Target, a cell division protein from Pseudomonadales: MQYRSETMRPQLSLFEGMMAQRAMPFCAAPASVEPRPEYLSELSLSGNSEHCHLLLTPILRDLSEADDKRWLTLIAPPGSLSGNWLRDSGLNRQRVIVLHPRNDQSALELACKALGSGCSHTVITWQEKLSNAERNKLRAAASLGQAKGLNIRLGC

Starting design, a 67-residue minibinder: DLSLKLKIEGGRATIIYDPEDIEVASIDKDGNARLYIDILERLGIPSEENIEFIIRLLKAAYEVLNA

Structure prediction before any mutation:
């Protein structure tokens, strides 16, 4: 079945126009009936290995430049995202923190602490698998800190 | 939970809602973008935050397609 789509013109104004077009009109609705924000999102990058790693730069750059003044926090990013890569990627490094767990701390325990602290607007994890219990912990921590968890899988 | 796959094939990128394996957005090298609003509404994804995230993924994909 074919669905109707909206064709948009290229350039920066295209993406701004898409956002404005989806902005809901002012609508007075009780908080209990409004959609709740997504506290946990998951993103799989698929394609050849080069494309998957190239996609990370603009995604992370956009997140690091969010209007929210809090940190973009990366929890134990994979080794391919080295300090040199971060330096060369064009991120707003003044708003990016990289954290690594120590000793017997898990990446998810560290992520929950970062999410719940209120110091990050977004906390990125890199788990290939998340159990329902792990998702529940991440969602609860994100709700506590009013932050967003984002789990990225490099499934190339 | 919002679970998405961003896939690049040739000169086109697609965004797929993982649980249903259904395309919800796409963009090509020429910047012809599509956002399937009726599908997003059926899937329960219409929050402003989720739509903004999808548009940001399209922007990132467009940069890669034209790199």
């Amino acid at each position: 079945m074919q669905y109707r789509s909206e064709t948009m013109r290229p350039q920066l104004s295209l993406f701004e126009g898409m956002m404005a077009q989806r902005a809901m009109p002012f609508c007075a609705a009780p908080a209990s009936v409004e959609p709740r924000p997504e506290y946990l999102s998951e993103l799989s990058l698929s394609g050849n290995s080069e494309h998957c790693h190239l996609l990370l730069t603009p995604i992370l750059r956009d997140l690091s430049e969010a209007d929210d003044k809090r940190w973009l926090t990366l929890i134990a990013p994979p080794g391919s995202l080295s300090g040199n890569w971060l330096r060369d990627s064009g991120l707003n490094r003044q708003r990016v923190i990289v954290l690594h767990p120590r000793n017997d701390q898990s990446a998810l325990e560290l992520a929950c602490k970062a999410l719940g602290s209120g110091c990050s607007h977004t906390v990125i994890t890199w788990q290939e698998k998340l159990s329902n219990a792990e998702r529940n912990k991440l969602r609860a921590a994100a709700s506590l800190g009013q932050a967003k968890g984002l789990n990225i899988r490099l499934g190339c | 939970d919002l679970s998405l796959k961003l896939k690049i094939e040739g000169g086109r990128a697609t965004i797929i809602y993982d649980p249903e394996d259904i395309e919800v957005a796409s963009i090509d090298k020429d910047g012809n973008a599509r956002l399937y609003i009726d599908i997003l509404e059926r899937l329960g994804i219409p929050s402003e935050e989720n739509i903004e995230f999808i548009i940001r993924l399209l922007k990132a994909a467009y940069e890669v397609l034209n790199a």

In the starting complex, the binder's first strand pairs with the target strand running from Leu40 to Ser46. The binder's second helix lies against a largely nonpolar surface that includes target Phe15, Met19, Leu54, Leu55, Pro58 and Ile59, with charged residues around its rim. All structures and binding effects described here are computed, and none has been measured. Each candidate is made from, and compared with, the best design so far, called the baseline.

## Candidate 1: L6F and P46I

Binder Leu6 forms backbone hydrogen bonds with target Ser44 and Ser46 and rests its side chain on target Leu45 and Leu55. Binder Pro46, in a loop, has no lasting contact with the target. The pair of replacements is predicted to be strongly deleterious and is dropped. The binder can no longer be placed with confidence. A phenyl ring may crowd the space leucine fills, or the loop may need proline's rigidity; the two effects cannot be separated.

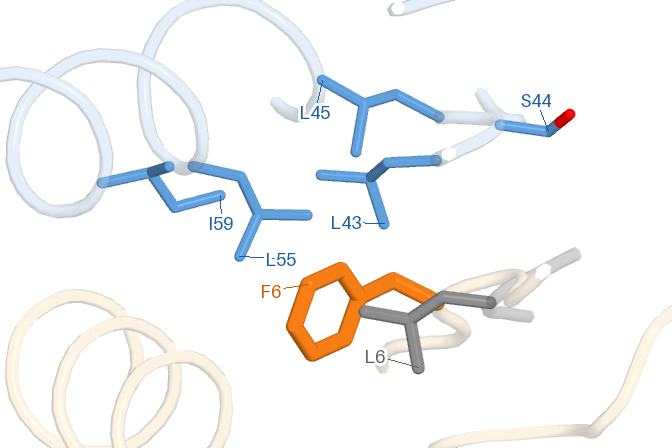
L6F near target Leu45, Leu55 and Ile59, with the old side chain in gray, the new one in orange and target residues in blue. Dashes in these pictures mark polar contacts in a single prediction; a bond that most other predictions lack is treated as absent in the text.

## Candidate 2: E49R and R56D

Both replacements reverse a charge in the second helix. Binder Glu49 forms a salt bridge with target Lys148, while binder Arg56 forms one with target Asp62 and also touches target Met19. The combination is predicted to be neutral, so the baseline stands. Arg49 finds no regular partner, and Asp56 sits near the like charge of target Asp62. That both bridges can go at no evident cost suggests they contribute little in this design.

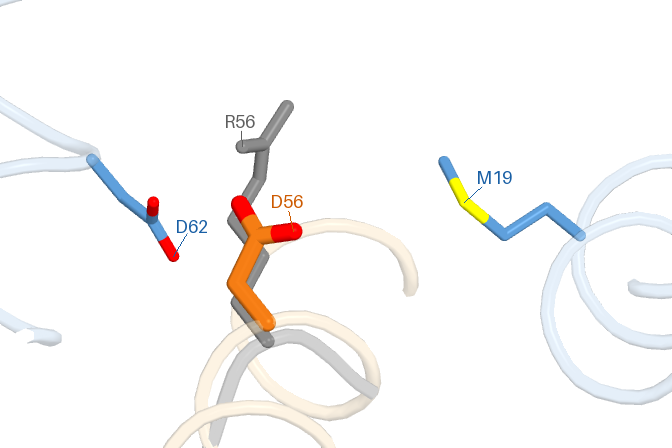
R56D with target Met19 and Asp62.

## Candidate 3: R56K and E63V

Binder Arg56 again starts against target Met19 and Asp62, and binder Glu63 is salt-bridged to target Arg61. This candidate underperforms in silico and is set aside. Its binding mode is too uncertain to yield contacts. Lysine keeps the charge at position 56, whereas valine removes one at 63 and suits helices poorly, but neither replacement can be singled out.

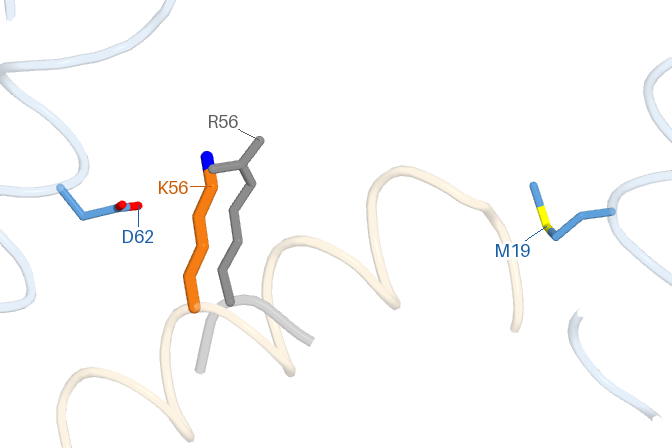
R56K with target Met19 and Asp62.

## Candidate 4: D1S

Binder Asp1 touches target Leu40 and forms a salt bridge with target Arg139. It also makes a backbone hydrogen bond to target Glu38, whose negative charge lies close to its own. The replacement is predicted to be beneficial and enters the baseline. Ser1 keeps the Leu40 contact, binder Leu2 gains a backbone hydrogen bond with Leu40, and binder Glu49 gains a hydrogen bond to the Glu38 backbone. Removing the repulsion probably lets the strand end pair more fully, outweighing the lost bridge.

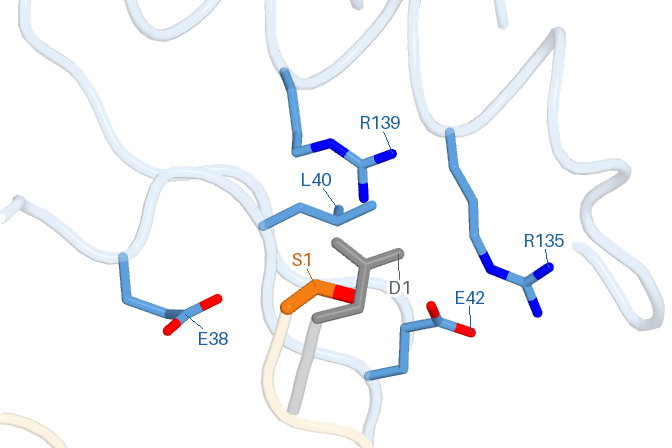
D1S among target Glu38, Leu40, Glu42 and Arg139.

## Candidate 5: I8E

Binder Ile8 pairs through its backbone with target Ser46 and nestles against target His51 and Leu55. With glutamate here, the design scores far below the baseline and is discarded. No reliable complex emerges. The likely cause is the cost of shielding a carboxylate from water on a patch that suits a hydrocarbon side chain.

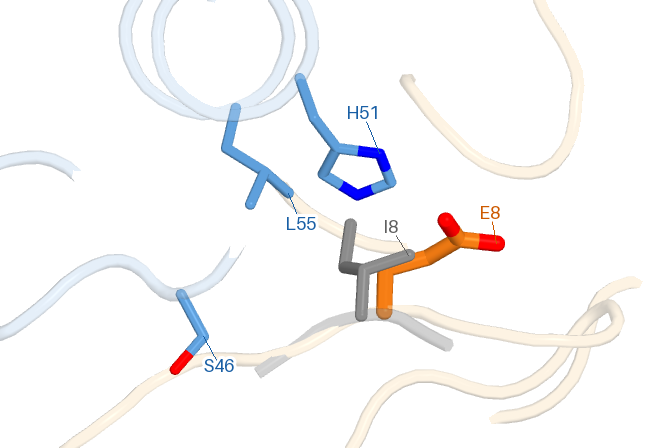
I8E with target Ser46, His51 and Leu55.

## Candidate 6: I55F

In the starting complex, binder Ile55 lies against target Phe15, Met18 and Met19. Phenylalanine is predicted to be harmful, and isoleucine stays. The model leaves the binder's position unresolved. Both side chains are nonpolar, so shape is the probable issue: a larger, rigid ring may not fit between the helices.

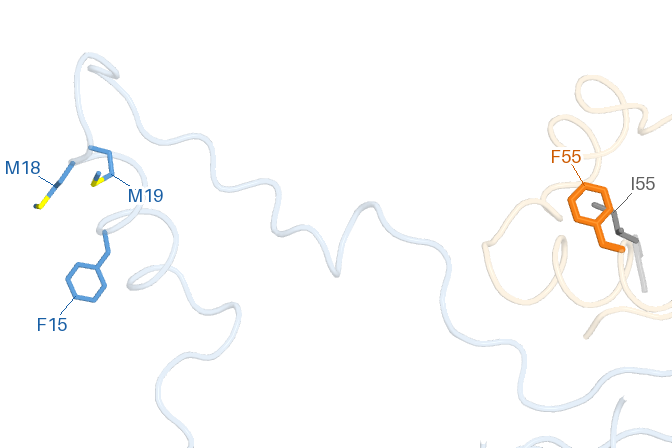
I55F with target Phe15, Met18 and Met19.

## Candidate 7: P46L and A60S

Binder Pro46 makes no persistent target contact, and the methyl group of binder Ala60 meets target Pro58. The candidate underperforms by a wide margin in silico and is not kept. Again there is no dependable arrangement to inspect. Serine may put a hydroxyl into a close nonpolar contact. However, both candidates lacking Pro46 fare very poorly, so a disturbed loop is also plausible.

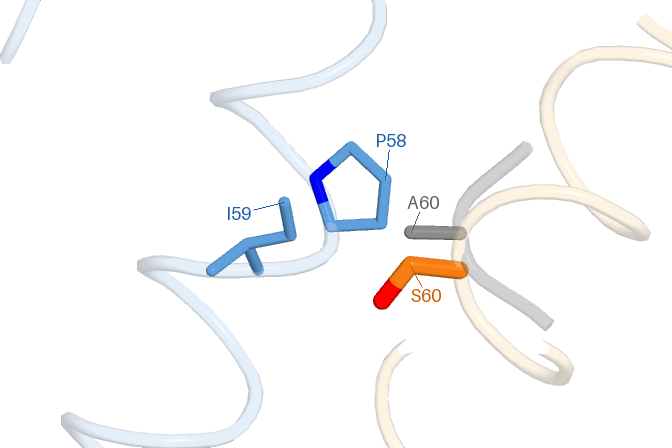
A60S with target Pro58 and Ile59.

## Candidate 8: R56M

In the current baseline, binder Arg56 lies against target Asp62 and forms a salt bridge with it. The design with methionine scores far above the baseline and takes its place. Met56 still touches Asp62 and now reaches target Ile59. A flexible nonpolar chain probably covers this edge of the hydrophobic surface better than a charged one. This agrees with the lack of gain in the candidates carrying aspartate or lysine here, although each had a second replacement.

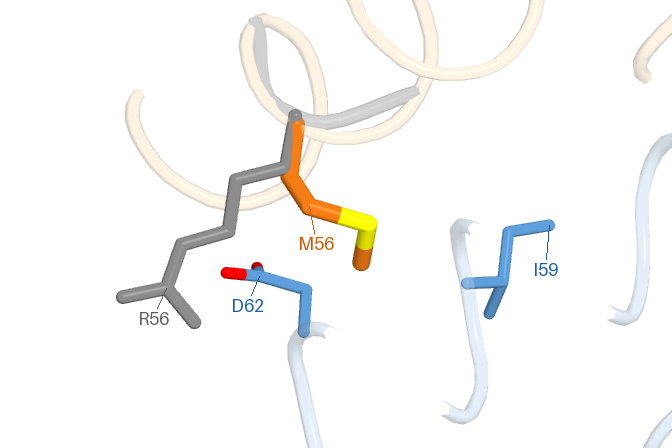
R56M with target Ile59 and Asp62.

## Candidate 9: L2F and S3D

Binder Leu2 touches and hydrogen-bonds to target Glu38, and pairs through its backbone with target Leu40 and Glu42. Binder Ser3 only grazes Glu42. Together the replacements are predicted to be very harmful, and the baseline is unchanged. Phe2 loses the hydrogen bonds to Glu38 and Leu40, while Asp3 gains a salt bridge with target Arg153 but presses against the like-charged Glu42. Binder Ser1 also leaves Leu40, and binder Tyr62 leaves target Phe15. The strand end appears to loosen, whether from the ring, the repulsion or both.

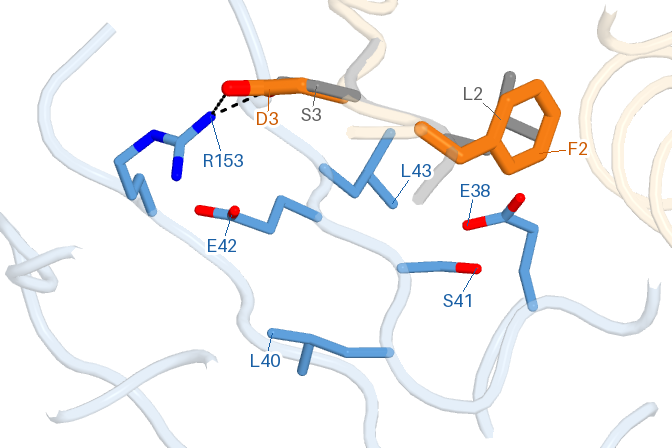
L2F and S3D with target Glu38, Leu40, Glu42 and Arg153.

## Candidate 10: K5E

Binder Lys5 lies across target Ser44 and Ser46. The glutamate version outperforms the baseline in silico and is carried forward. Glu5 retains both contacts and adds a hydrogen bond to Ser46. A carboxylate is a good acceptor for a serine hydroxyl, and the extra bond plausibly reinforces the strand pairing.

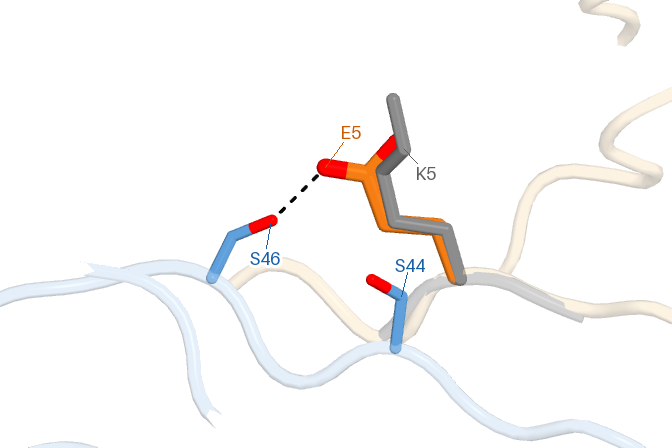
K5E with target Ser44 and Ser46.

## Candidate 11: K59H

Binder Lys59 leans on target Phe15. Histidine is predicted to be deleterious and is not adopted. His59 gives up Phe15 and hydrogen-bonds to target Asp62, while binder Ala60 gains contact with target Ile59. Lysine's long aliphatic stem may cover the aromatic ring in a way these new contacts do not make up for.

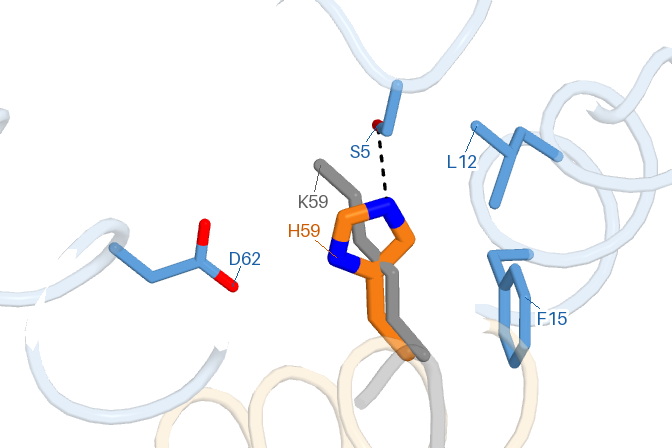
K59H with target Leu12, Phe15 and Asp62.

## Candidate 12: A67Q

Ala67, the binder's last residue, has no consistent contact with the target. The replacement is predicted to be harmless but brings no gain, so alanine remains. Gln67 just brushes target Leu54, and binder Glu5 loses its contact with target Ser44. The terminus is probably too peripheral to matter much.

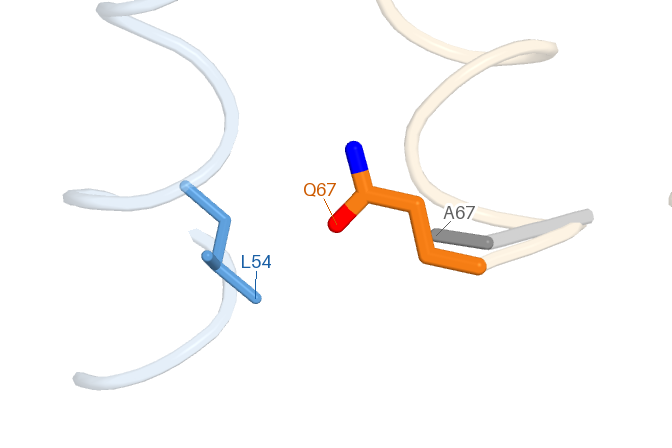
A67Q with target Leu54.

## Candidate 13: S3R and D18E

Binder Ser3 makes only glancing contact with target Glu42, and binder Asp18 is salt-bridged to target Arg153. This pair is predicted to be helpful, and both replacements join the baseline. Arg3 extends along target Glu42 and Arg135, despite sharing the latter's charge. Glu18 keeps the Arg153 bridge and adds a hydrogen bond to target Ser44. Longer reach may help at either position, and arginine should suit Glu42 better than the aspartate tried earlier, but the credit cannot be divided.

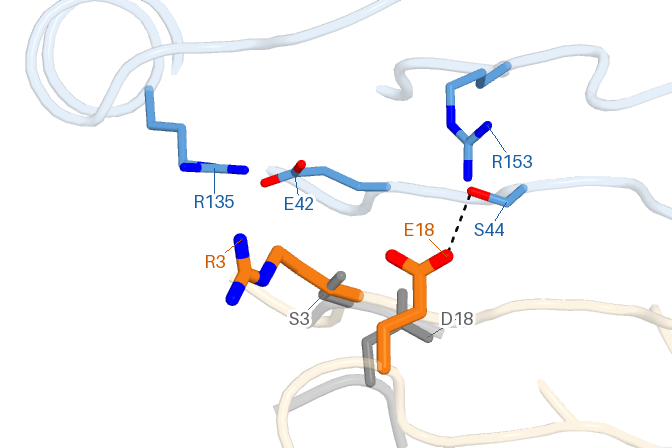
S3R and D18E with target Glu42, Ser44, Arg135 and Arg153.

## Candidate 14: I22V and I37Y

Binder Ile22, in the third strand, has no regular target partner, and binder Ile37, in the first helix, scarcely reaches target Arg22. The candidate scores above the baseline and succeeds it. Val22 still makes no lasting contact, Tyr37 settles against Arg22, and binder Phe53 gains contact with target Leu150. Aromatic rings pair well with arginine side chains, which may explain the gain, though an effect of valine within the binder cannot be excluded.

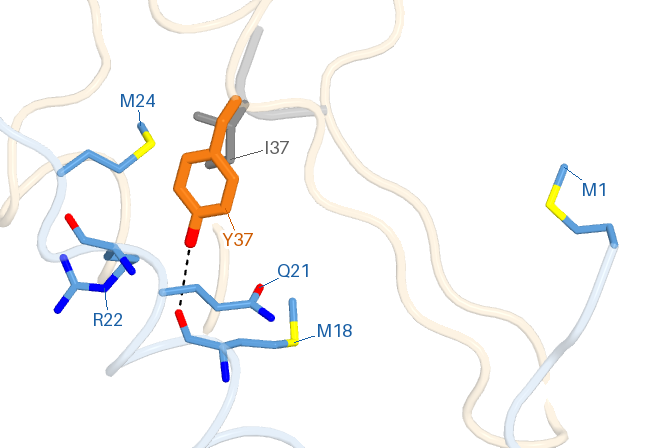
I37Y with target Met18, Gln21, Arg22 and Met24.

## Candidate 15: E48D and E63Y

Binder Glu48 lightly touches target Arg22. Binder Glu63 rests on target Pro58 and forms a salt bridge with target Arg61. The predicted effect is neutral, and neither replacement is retained. Asp48 remains at the fringe of Arg22, while Tyr63 holds no contact with the target. The Arg61 bridge thus seems dispensable, so its loss alone is unlikely to explain candidate 3.

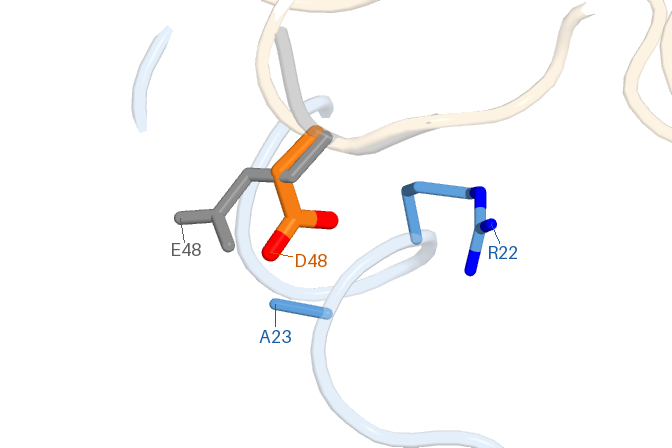
E48D with target Arg22 and Ala23.

## Candidate 16: L6H and E49S

Binder Leu6 pairs with target Ser44 and Ser46 and sits against target Leu45 and Leu55. Binder Glu49 touches target Glu38 and Lys148, hydrogen-bonding to the backbone of the first and salt-bridging to the second. The candidate scores far below the baseline and is dropped.

His6 keeps leucine's contacts, but Ser49 keeps none of glutamate's. Binder Glu18 loses its bond to target Ser44 and binder Met56 leaves target Ile59, while binder Leu35 and Tyr62 gain contacts with target Met18 and Phe15, respectively. A polar ring among leucines is a plausible cause, since an earlier candidate tolerated a change at position 49. Glu49 has acquired contacts since then, however, so its loss may also count.

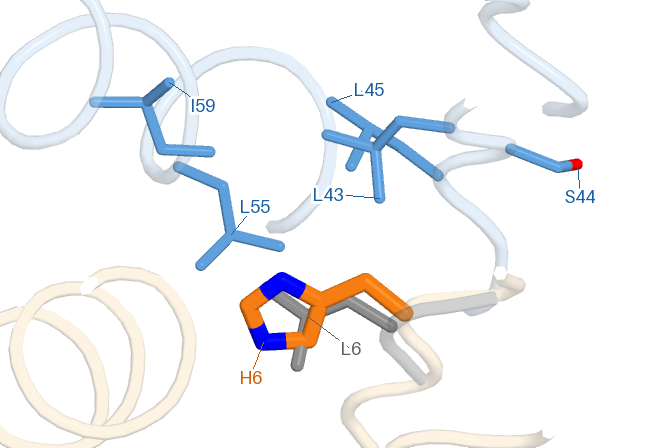
L6H with target Ser44, Leu45, Leu55 and Ile59.

## Final design and target preferences

The best design overall is candidate 14: SLRLELKIEGGRATIIYEPEDVEVASIDKDGNARLYYDILERLGIPSEENIEFIIMLLKAAYEVLNA

It carries D1S, S3R, K5E, D18E, I22V, I37Y and R56M. It scores far above the starting design, and its interface is modelled with confidence.

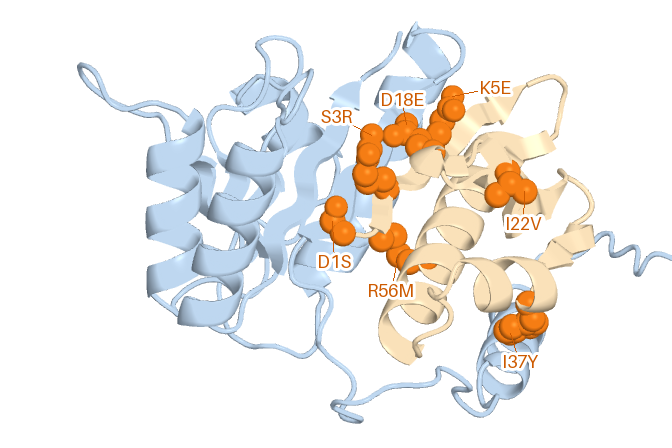
The final complex, with the target in pale blue, the binder in pale orange and side chains that differ from the start as orange spheres.

The predictions favor a binder strand that pairs along target Leu40 to Ser46, with aliphatic side chains at binder positions 6 and 8 facing target Leu55 and its neighbours. On the polar side of this pairing, they favor serine over aspartate at position 1 and glutamate at 5, bonding to target Ser46. Arginine at 3 beside target Glu42 and glutamate at 18 beside target Ser44 and Arg153 are supported as a pair.

Along the second helix, the favored surface is mostly nonpolar: binder Ile55 against target Phe15 and Met19, Met56 and Leu57 against target Ile59, Ala60 against target Pro58, and Val64 against target Leu54 and Leu55. Methionine at 56 gives the largest predicted gain, whereas the rim salt bridges to target Arg61 and Asp62 appear expendable. Tyrosine at 37 against target Arg22 is favored in combination with valine at 22.

The predictions disfavor a charge at binder position 8, a bulky ring at 55 and histidine in place of Lys59. On evidence from paired replacements only, they also argue against rings at positions 2 and 6, an acid at 3, serine at 49 or 60, and loss of Pro46.